# Substitutions at the interface between an antibody Fv and YacC

The target is YacC, an uncharacterized protein from Escherichia coli O6:H1, and the sequence used here may represent one domain of it. The site is mostly helical, with acidic side chains lying beside a hydrophobic patch.

Target sequence: YALSESEAEDMADLTAVFVFLKNDCGYQNLPNGQIRRALVFFAQQNQWDLSNYDTFDMKALGEDSYRDLSGIGIPVAKKCKALARDSLSLLAYVK

Starting Fv: VH: QVQLVQSGAEVKKPGASVKVSCKAFGYASTFSIIHWVRQAPGQGLEWVGWIIPVFGKTNYAQKFQGRVTMTRDTSISTAYMELSRLRSDDTAVYYCARTRFSPLPFSIWGQGTMVTVSS VL: DIQMTQSPSSVSASVGDRVTIACRASESISNDLNWYQQRPGKAPQLLIYAASRLYSGVPSRFSGSGSGTDFTLTINSLQPEDFATYYCQQAYSTPWTFGGGTKLEIK

Folding the sequences together gives this model.
């Protein structure tokens, strides 16, 4: 079975976390290839079928997720620390 | 796919506390908001508060300030709501529900946990 | 706190009827209003968000309209599965508040 709209939105949220780390938290040197592989690994762990991924406007979903994340009323430094703690470990499963 | 599964029904005496759990299955909701909403028998829905699991940040409705504590354990993808100094009018079904980082909408709900407060 | 007033509190209607449910906010909430359906013994389910946007998988006989303080849920050509309780909910500011509910019953 293929991605649901909710699963596509969850992928967009995780993508937005890595974008936030790169753009706002000083992680601009994170390899895009490793991030992509981590996202695929994450989808596989959840048994998501990515065959229809390209049918979603993932750029728009990601931009919405990034805007919402940026708008949460928490200092950027605190967001960066928590997001790095909880998302960078995904990169350890892929190289 | 994504499911929220809550702990079982509880019967408590006035003055006691209750702690309800909400476990995320499938995709972990680390990057979303977990809300708690209650419904007294035959009544409408009342928002209790939220927690943002990734940040640990909480926001409680003023009615529950001082009596409610929301926590989480990210290692098991579980959020908790603890309500203390229980009264009979706290008898309700307590739901957890998930939103993305935006305030809209409650698209995924747990099955509910009945909490009965009786002497 | 933003109070949500929902009317009527109950409606008796027949299969095939058109039903309209009103929701009024105590202050402007722009279009930050959601509608939920709750069947007996079940958790609520999202129908409409942002006042008028149909959630994925919801039948097109449901529609929402309004902005500011006055909002409407319309159900065209009622089906047997539509007999449930309906809640509006503002998503403009915390605490998130709900209308008192409208019970839709078979006539």
């Amino acid at each position: 079975y293929a991605l649901s709209e909710s699963e596509a939105e969850d992928m967009a949220d995780l993508t937005a976390v890595f974008v936030f780390l790169k753009n706002d938290c000083g992680y601009q040197n994170l390899p895009n290839g490793q991030i992509r592989r981590a996202l695929v690994f994450f989808a596989q762990q959840n048994q998501w079928d990515l065959s229809n991924y390209d049918t979603f406007d993932m750029k728009a979903l990601g931009e919405d997720s990034y805007r919402d994340l940026s708008g949460i009323g928490i200092p950027v430094a605190k967001k960066c620390k928590a997001l790095a703690r909880d998302s960078l470990s995904l990169l350890a499963y892929v190289k | 796919q994504v499911q929220l599964v809550q702990s079982g029904a509880e019967v408590k005496k006035p003055g006691a506390s209750v702690k309800v759990s909400c476990k995320a299955f499938g995709y972990a909701s680390t990057f979303s908001i977990i809300h708690w909403v209650r419904q007294a028998p035959g009544q409408g829905l009342e928002w209790v508060g939220w927690i943002i699991p990734v940040f640990g940040k909480t926001n409680y409705a003023q009615k529950f300030q001082g009596r409610v504590t929301m926590t989480r354990d990210t290692s098991i993808s579980t959020a908790y709501m603890e309500l203390s100094r229980l009264r009979s009018d706290d008898t309700a079904v307590y739901y957890c529900a998930r939103t993305r980082f935006s305030p809209l909408p409650f698209s995924i709900w747990g099955q509910g946990t009945m909490v009965t407060v009786s002497s | 706190d933003i109070q949500m007033t929902q009317s009527p509190s109950s409606v008796s209607a027949s299969v095939g009827d058109r039903v309209t449910i009103a929701c009024r906010a105590s202050e402007s909430i722009s279009n930050d209003l959601n509608w939920y359906q709750q069947r007996p013994g079940k958790a609520p389910q999202l129908l409409i968000y942002a006042a008028s946007r149909l959630y994925s998988g919801v039948p097109s006989r449901f529609s929402g309209s309004g902005s500011g303080t006055d909002f409407t849920l319309t159900i065209n050509s009622l089906q047997p599965e539509d007999f449930a309780t309906y809640y509006c909910q503002q998503a403009y500011s915390t605490p998130w508040t709900f209308g008192g509910g409208t019970k839709l019953e078979i006539k």

All structures and outcomes are computed rather than measured, with each change in binding reflecting how a structure prediction model rates the mutant's interface. Numbering runs sequentially along each chain and follows no antibody scheme.

In the starting design, heavy-chain F31 rests against target L14, V17 and L83, while heavy-chain F55 covers a patch that includes target L69, I72 and I74. Heavy-chain R98 and R100 form salt bridges with target D10 and D13, respectively. This design is the first running best.

## Heavy-chain G26→Y/V54→E/R100→N

This mutant is expected to be a weaker binder than the starting design. Its pose is too uncertain to assign contacts. Plausibly, glutamate at heavy-chain 54 is repelled by target D86, and the neutral asparagine cannot replace the salt bridge to target D13.

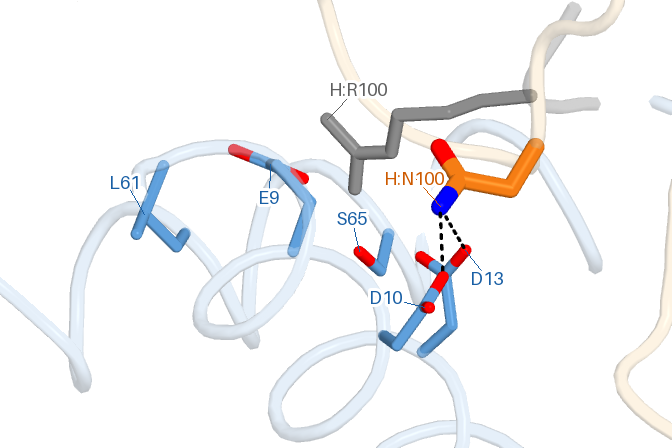
Heavy-chain R100→N beside target E9, D10, D13, L61 and S65, with the old side chain gray, the new one orange and target residues blue. Here and below, any dashes link polar atoms that lie close in one sampled model; only those that persist from model to model count as bonds in the text.

## Heavy-chain Y27→H/F55→Q

Predicted binding is about the same, and the starting design stays. Heavy-chain Y27 originally lies against target D10 and F42, and F55 against the hydrophobic patch. The mutant cannot be placed reliably, so its tolerance of a polar glutamine goes unexplained.

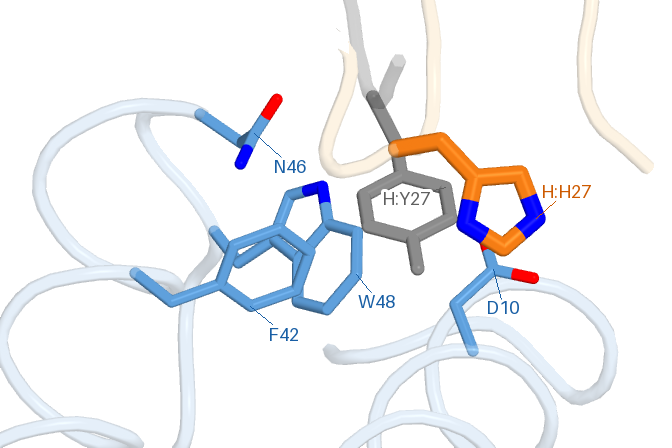
Heavy-chain Y27→H with target D10, F42, N46 and W48.

## Heavy-chain T30→I/F31→Y/L104→R

A stronger binder is expected, and all three substitutions enter the running best. In CDR-H3, arginine replaces a leucine with no steady contact and pairs with target D64. In CDR-H1, tyrosine retains packing on target L14 and V17 and hydrogen-bonds to S87 and the D86 backbone, while isoleucine gives up threonine's contact with D86. The new polar interactions may share the credit.

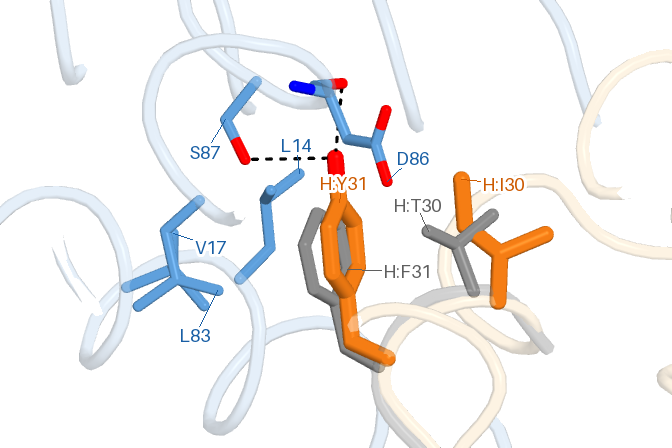
Heavy-chain T30→I/F31→Y with target L14, V17, L83, D86 and S87.

## Heavy-chain Y31→F/R100→G and light-chain Y55→R

The mutant is expected to bind much like the running best and is not kept. Phenylalanine trades tyrosine's hydrogen bonds for broader packing. Glycine removes salt bridges to target E9 and D13, while the CDR-L2 arginine adds one to target E5, so gains and losses may cancel.

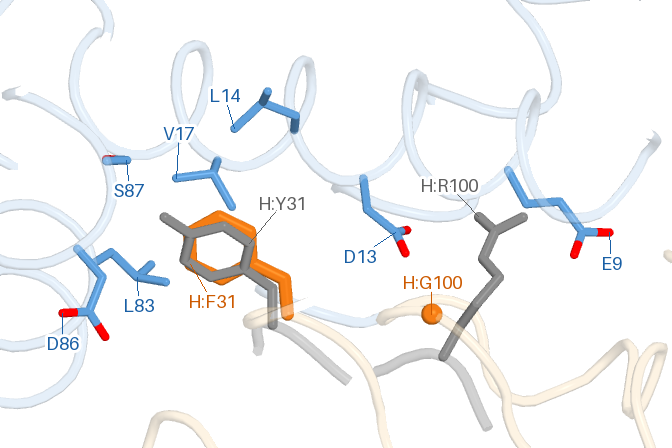
Heavy-chain Y31→F/R100→G with target E9, D13, L14, V17, L83, D86 and S87.

## Heavy-chain Y31→V/R104→Y

This pair is expected to give a weaker binder. Valine touches target D13 but leaves L14 and V17, apparently too short to stand in for a ring. Heavy-chain 104 exchanges its salt bridge with target D64 for a hydrogen bond and packing with E9. Either loss could matter.

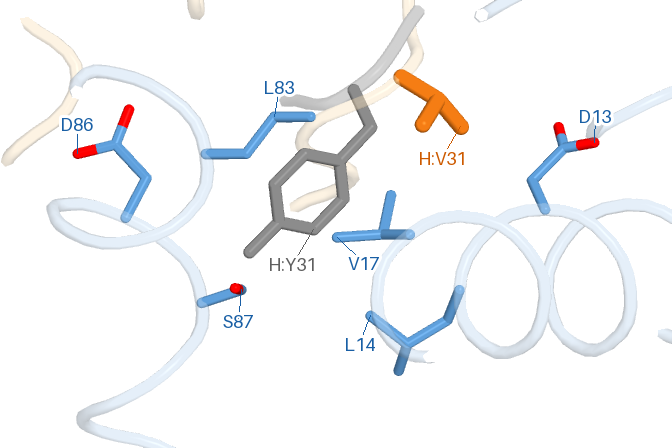
Heavy-chain Y31→V with target D13, L14, V17, L83, D86 and S87.

## Heavy-chain Y27→H/R98→K/R100→N

Little change in binding is predicted, and the running best stands. Histidine still meets target F42, and lysine preserves the salt bridge to target D10. Asparagine hydrogen-bonds to target D10 and D13, suggesting that heavy-chain 100 need not be charged.

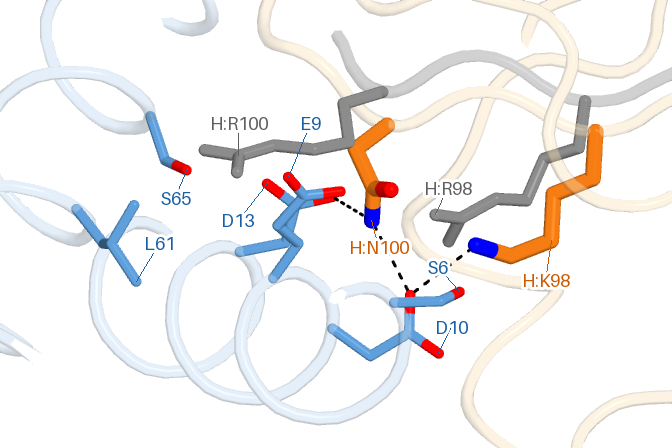
Heavy-chain R98→K/R100→N with target S6, E9, D10, D13, L61 and S65.

## Heavy-chain Y31→H/V54→W/S102→Y

Here the expectation is a far weaker binder, and no dependable pose emerges. In the running best, the small heavy-chain V54 and S102 sit against target A82 and D68, respectively. Large rings may crowd these positions, though histidine could also fit the hydrophobic surface less well than tyrosine.

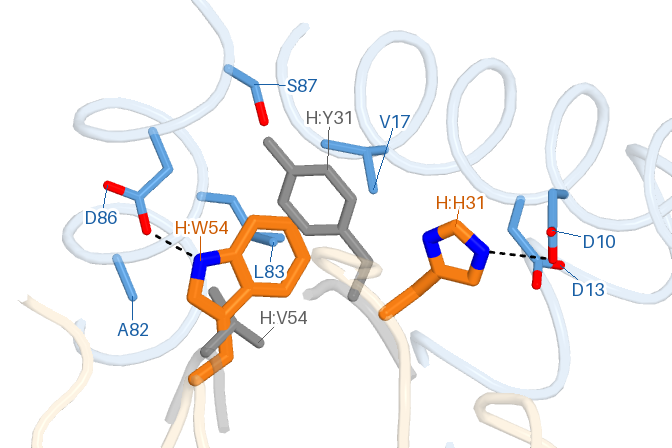
Heavy-chain Y31→H/V54→W with target D10, D13, V17, A82, L83, D86 and S87.

## Heavy-chain I30→T/R100→G/P105→R

This mutant is expected to be a stronger binder and becomes the running best. The restored threonine hydrogen-bonds to target D86. Glycine again gives up its predecessor's salt bridges, but the new arginine pairs with target E5 and E9, where proline had no steady partner.

Nearby, the heavy-chain F101 backbone gains a hydrogen bond to target D13, and heavy-chain R104 pairs with target D68. Moving the positive charge along CDR-H3 may help the loop settle against the acidic surface, although no substitution is tested alone.

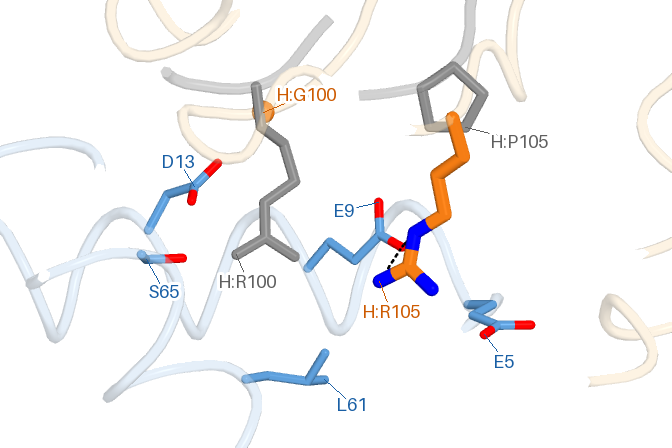
Heavy-chain R100→G/P105→R with target E5, E9, D13, L61 and S65.

## Heavy-chain T30→I/K57→Y and light-chain D32→Y

Modelled binding is essentially unchanged, so none is retained. Isoleucine trades the hydrogen bond to target D86 for packing on F42. The CDR-H2 tyrosine extends lysine's contact with target I74 to I72 and G73, while light-chain 32 still lacks a consistent partner. The added packing brings no evident net benefit.

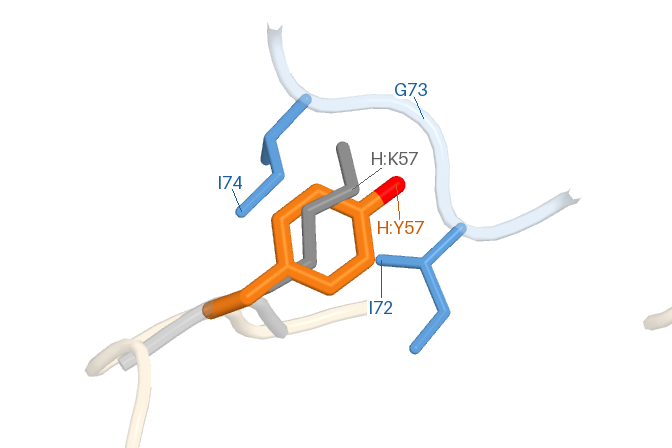
Heavy-chain K57→Y with target I72, G73 and I74.

## Heavy-chain F55→E/R105→K and light-chain S56→Q

A far weaker binder is expected, with an uncertain pose. Glutamate probably suits the hydrophobic patch under heavy-chain F55 poorly, since burying a charge is costly. The other substitutions both alter residues that contact target E5 and may contribute.

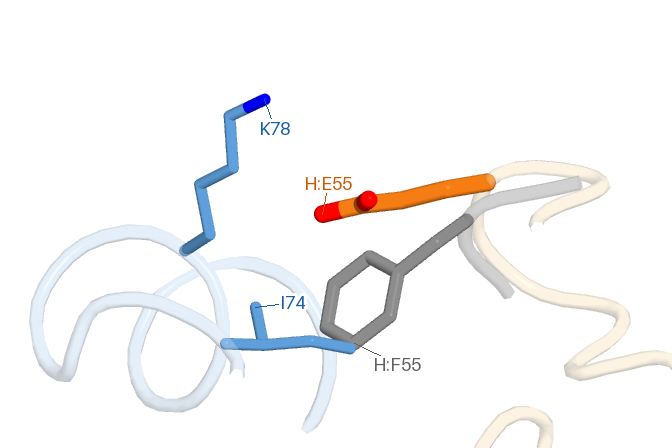
Heavy-chain F55→E with target I74 and K78, the old binder superimposed on the new pose.

## Heavy-chain Y27→L/F55→N/S102→Y

This combination is expected to be a much weaker binder. Its contacts cannot be read with confidence, but it removes two aromatic rings that pack broadly on the target. It also replaces the serine that hydrogen-bonds to target D68 and the D64 backbone with a ring that may not fit.

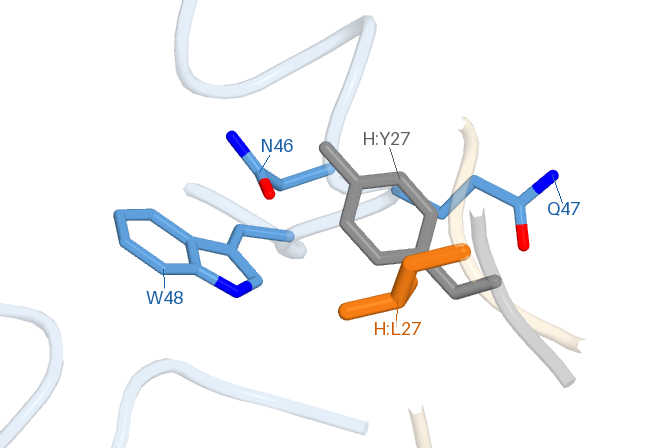
Heavy-chain Y27→L with target N46, Q47 and W48, the old binder superimposed on the new pose.

## Heavy-chain S102→A/P103→K

The prediction is a weaker binder. Alanine touches target D64 and S65 but lacks serine's hydrogen-bonding hydroxyl. Lysine forms a salt bridge with target D68, which proline only grazed, yet heavy-chain R104 loses its own. The added charge thus seems merely to displace an existing pairing.

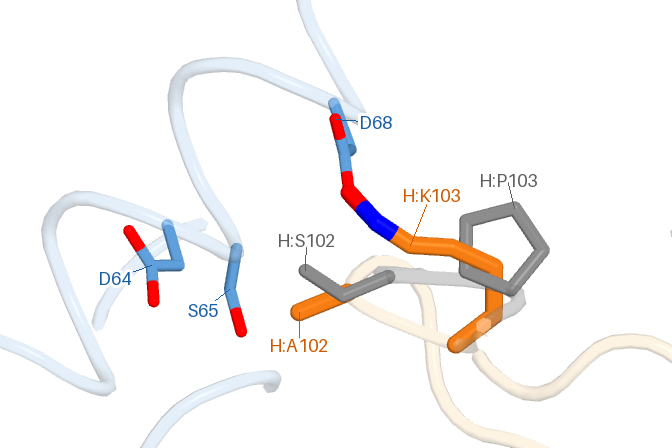
Heavy-chain S102→A/P103→K with target D64, S65 and D68.

## Heavy-chain F101→L and light-chain Y55→R

A comparable binder is expected, leaving the running best in place. Leucine keeps the backbone hydrogen bond to target D13 and packing on L69, but does not reach V17 or I72. The light-chain arginine lies against target E5, as tyrosine did. The ring at heavy-chain 101 appears dispensable in this combination.

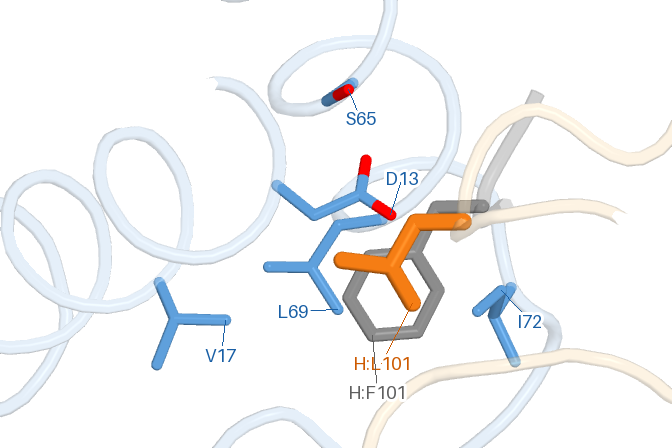
Heavy-chain F101→L with target D13, V17, S65, L69 and I72.

## Heavy-chain Y31→F/V54→I/S102→A

Together these are expected to make a weaker binder. Phenylalanine and isoleucine preserve the earlier packing and extend it to target S87 and D86, respectively. Alanine again loses the hydrogen bonds to target D64 and D68, making it the likeliest cause.

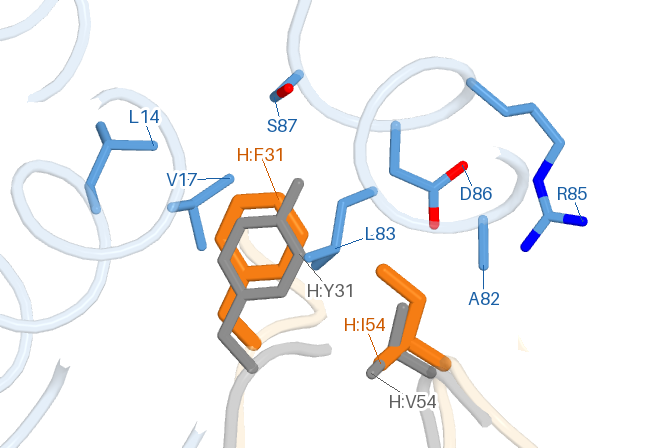
Heavy-chain Y31→F/V54→I with target L14, V17, A82, L83, R85, D86 and S87.

## Heavy-chain Y27→W/G100→Y/S102→H

Binding is predicted to weaken. Tryptophan keeps target F42 but leaves D10, N46 and W48 for D86, S87 and L90. Tyrosine adds packing around target D13, and histidine retains a hydrogen bond to D68. However, heavy-chain Y31 loses target L83 and heavy-chain F101 loses target V17 and I72, suggesting that the extra bulk displaces the loops.

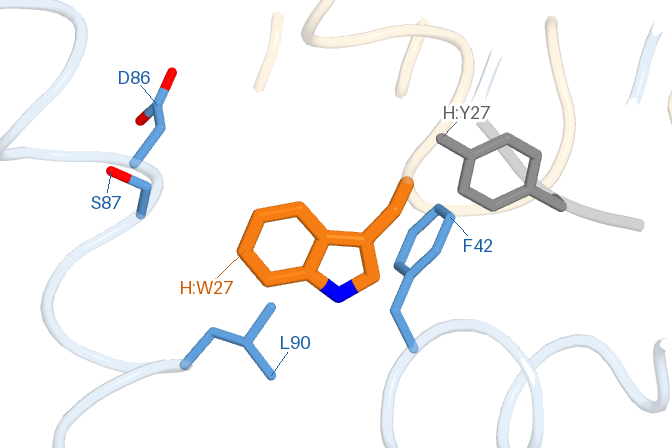
Heavy-chain Y27→W with target F42, D86, S87 and L90, the old binder superimposed on the new pose.

## Heavy-chain V54→K/F101→N/R104→Y

This mutant is expected to be a weaker binder. Lysine trades packing on target A82 and L83 for a salt bridge to D86. Asparagine gains hydrogen bonds but loses target V17 and I72, and tyrosine replaces the salt bridge to target D68 with a hydrogen bond. The new polar contacts apparently fail to repay these losses.

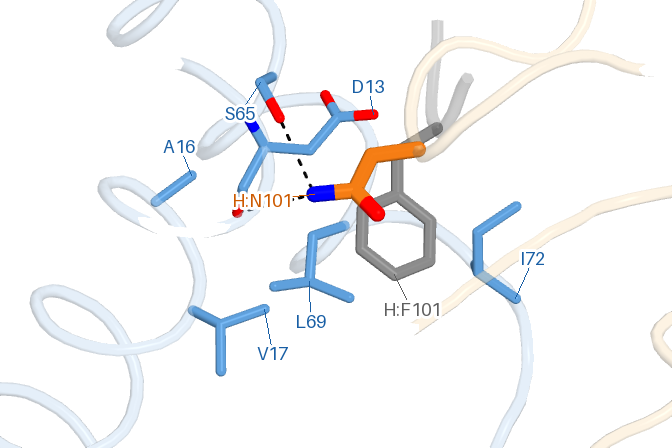
Heavy-chain F101→N with target D13, A16, V17, S65, L69 and I72.

## Heavy-chain Y31→F and light-chain Y55→R

The pair is expected to yield a stronger binder, and both substitutions are kept. Phenylalanine adds target S87 to tyrosine's contacts, and heavy-chain V54 regains a backbone hydrogen bond to target R85. The light-chain arginine only brushes target E5, although its charge may complement the acidic surroundings. These small contact changes explain the gain only partly, and both substitutions appeared earlier in mutants that did not improve.

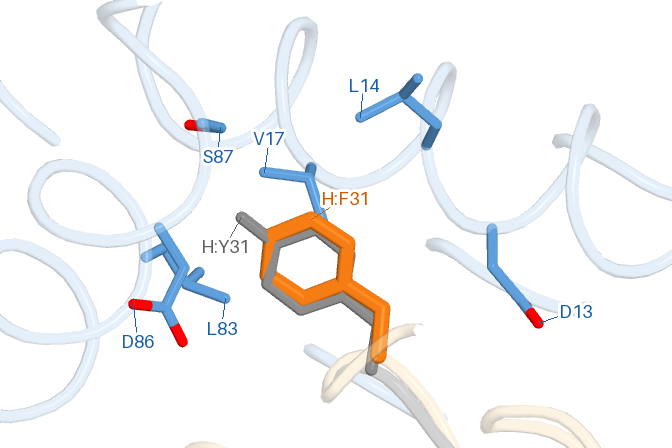
Heavy-chain Y31→F with target D13, L14, V17, L83, D86 and S87.

## The final design and what YacC favors

The last mutant is the best overall and is expected to be a far stronger binder than the start, with a confidently predicted interface. It carries heavy-chain R100→G/L104→R/P105→R and light-chain Y55→R, while heavy-chain T30 and F31 have returned to their original identities.

Final Fv: VH: QVQLVQSGAEVKKPGASVKVSCKAFGYASTFSIIHWVRQAPGQGLEWVGWIIPVFGKTNYAQKFQGRVTMTRDTSISTAYMELSRLRSDDTAVYYCARTGFSPRRFSIWGQGTMVTVSS VL: DIQMTQSPSSVSASVGDRVTIACRASESISNDLNWYQQRPGKAPQLLIYAASRLRSGVPSRFSGSGSGTDFTLTINSLQPEDFATYYCQQAYSTPWTFGGGTKLEIK

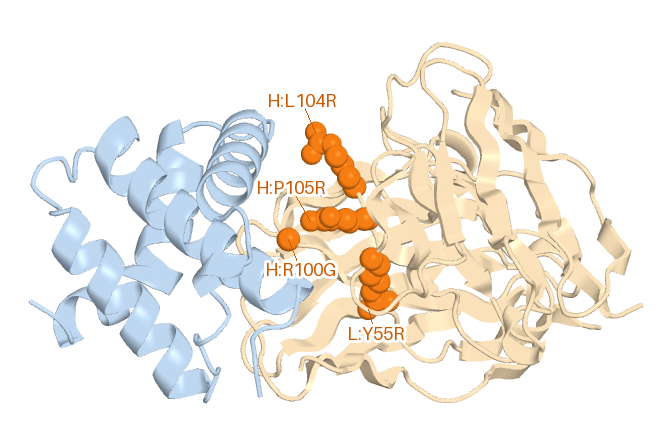
The final complex, with the target pale blue, the binder pale orange and side chains that differ from the start as orange spheres.

The predictions favor nonpolar side chains over the target's hydrophobic surface. An aromatic ring at heavy-chain 31, preferably phenylalanine in the final context, covers target L14, V17 and L83. Heavy-chain V54 and F55 cover the patch around target A82 and I72, and phenylalanine or leucine at heavy-chain 101 meets target L69. Heavy-chain Y27 adds packing around target F42 and W48.

For the acidic surface, they favor well-placed positive charges and small hydrogen-bond donors. Arginine or lysine at heavy-chain 98 pairs with target D10, heavy-chain S102 and R104 engage target D68, and heavy-chain T30 bonds to target D86. Glycine at heavy-chain 100 is favored alongside arginine at 105, although that arginine's salt bridges are not evident in the final model.

The predictions generally disfavor charged or polar replacements at the hydrophobic contacts, added bulk at heavy-chain 54, and loss of heavy-chain S102 or R104. The neutral result for the mutant containing heavy-chain F55→Q is an unexplained exception. Because every mutant combines substitutions, each of these preferences remains an inference.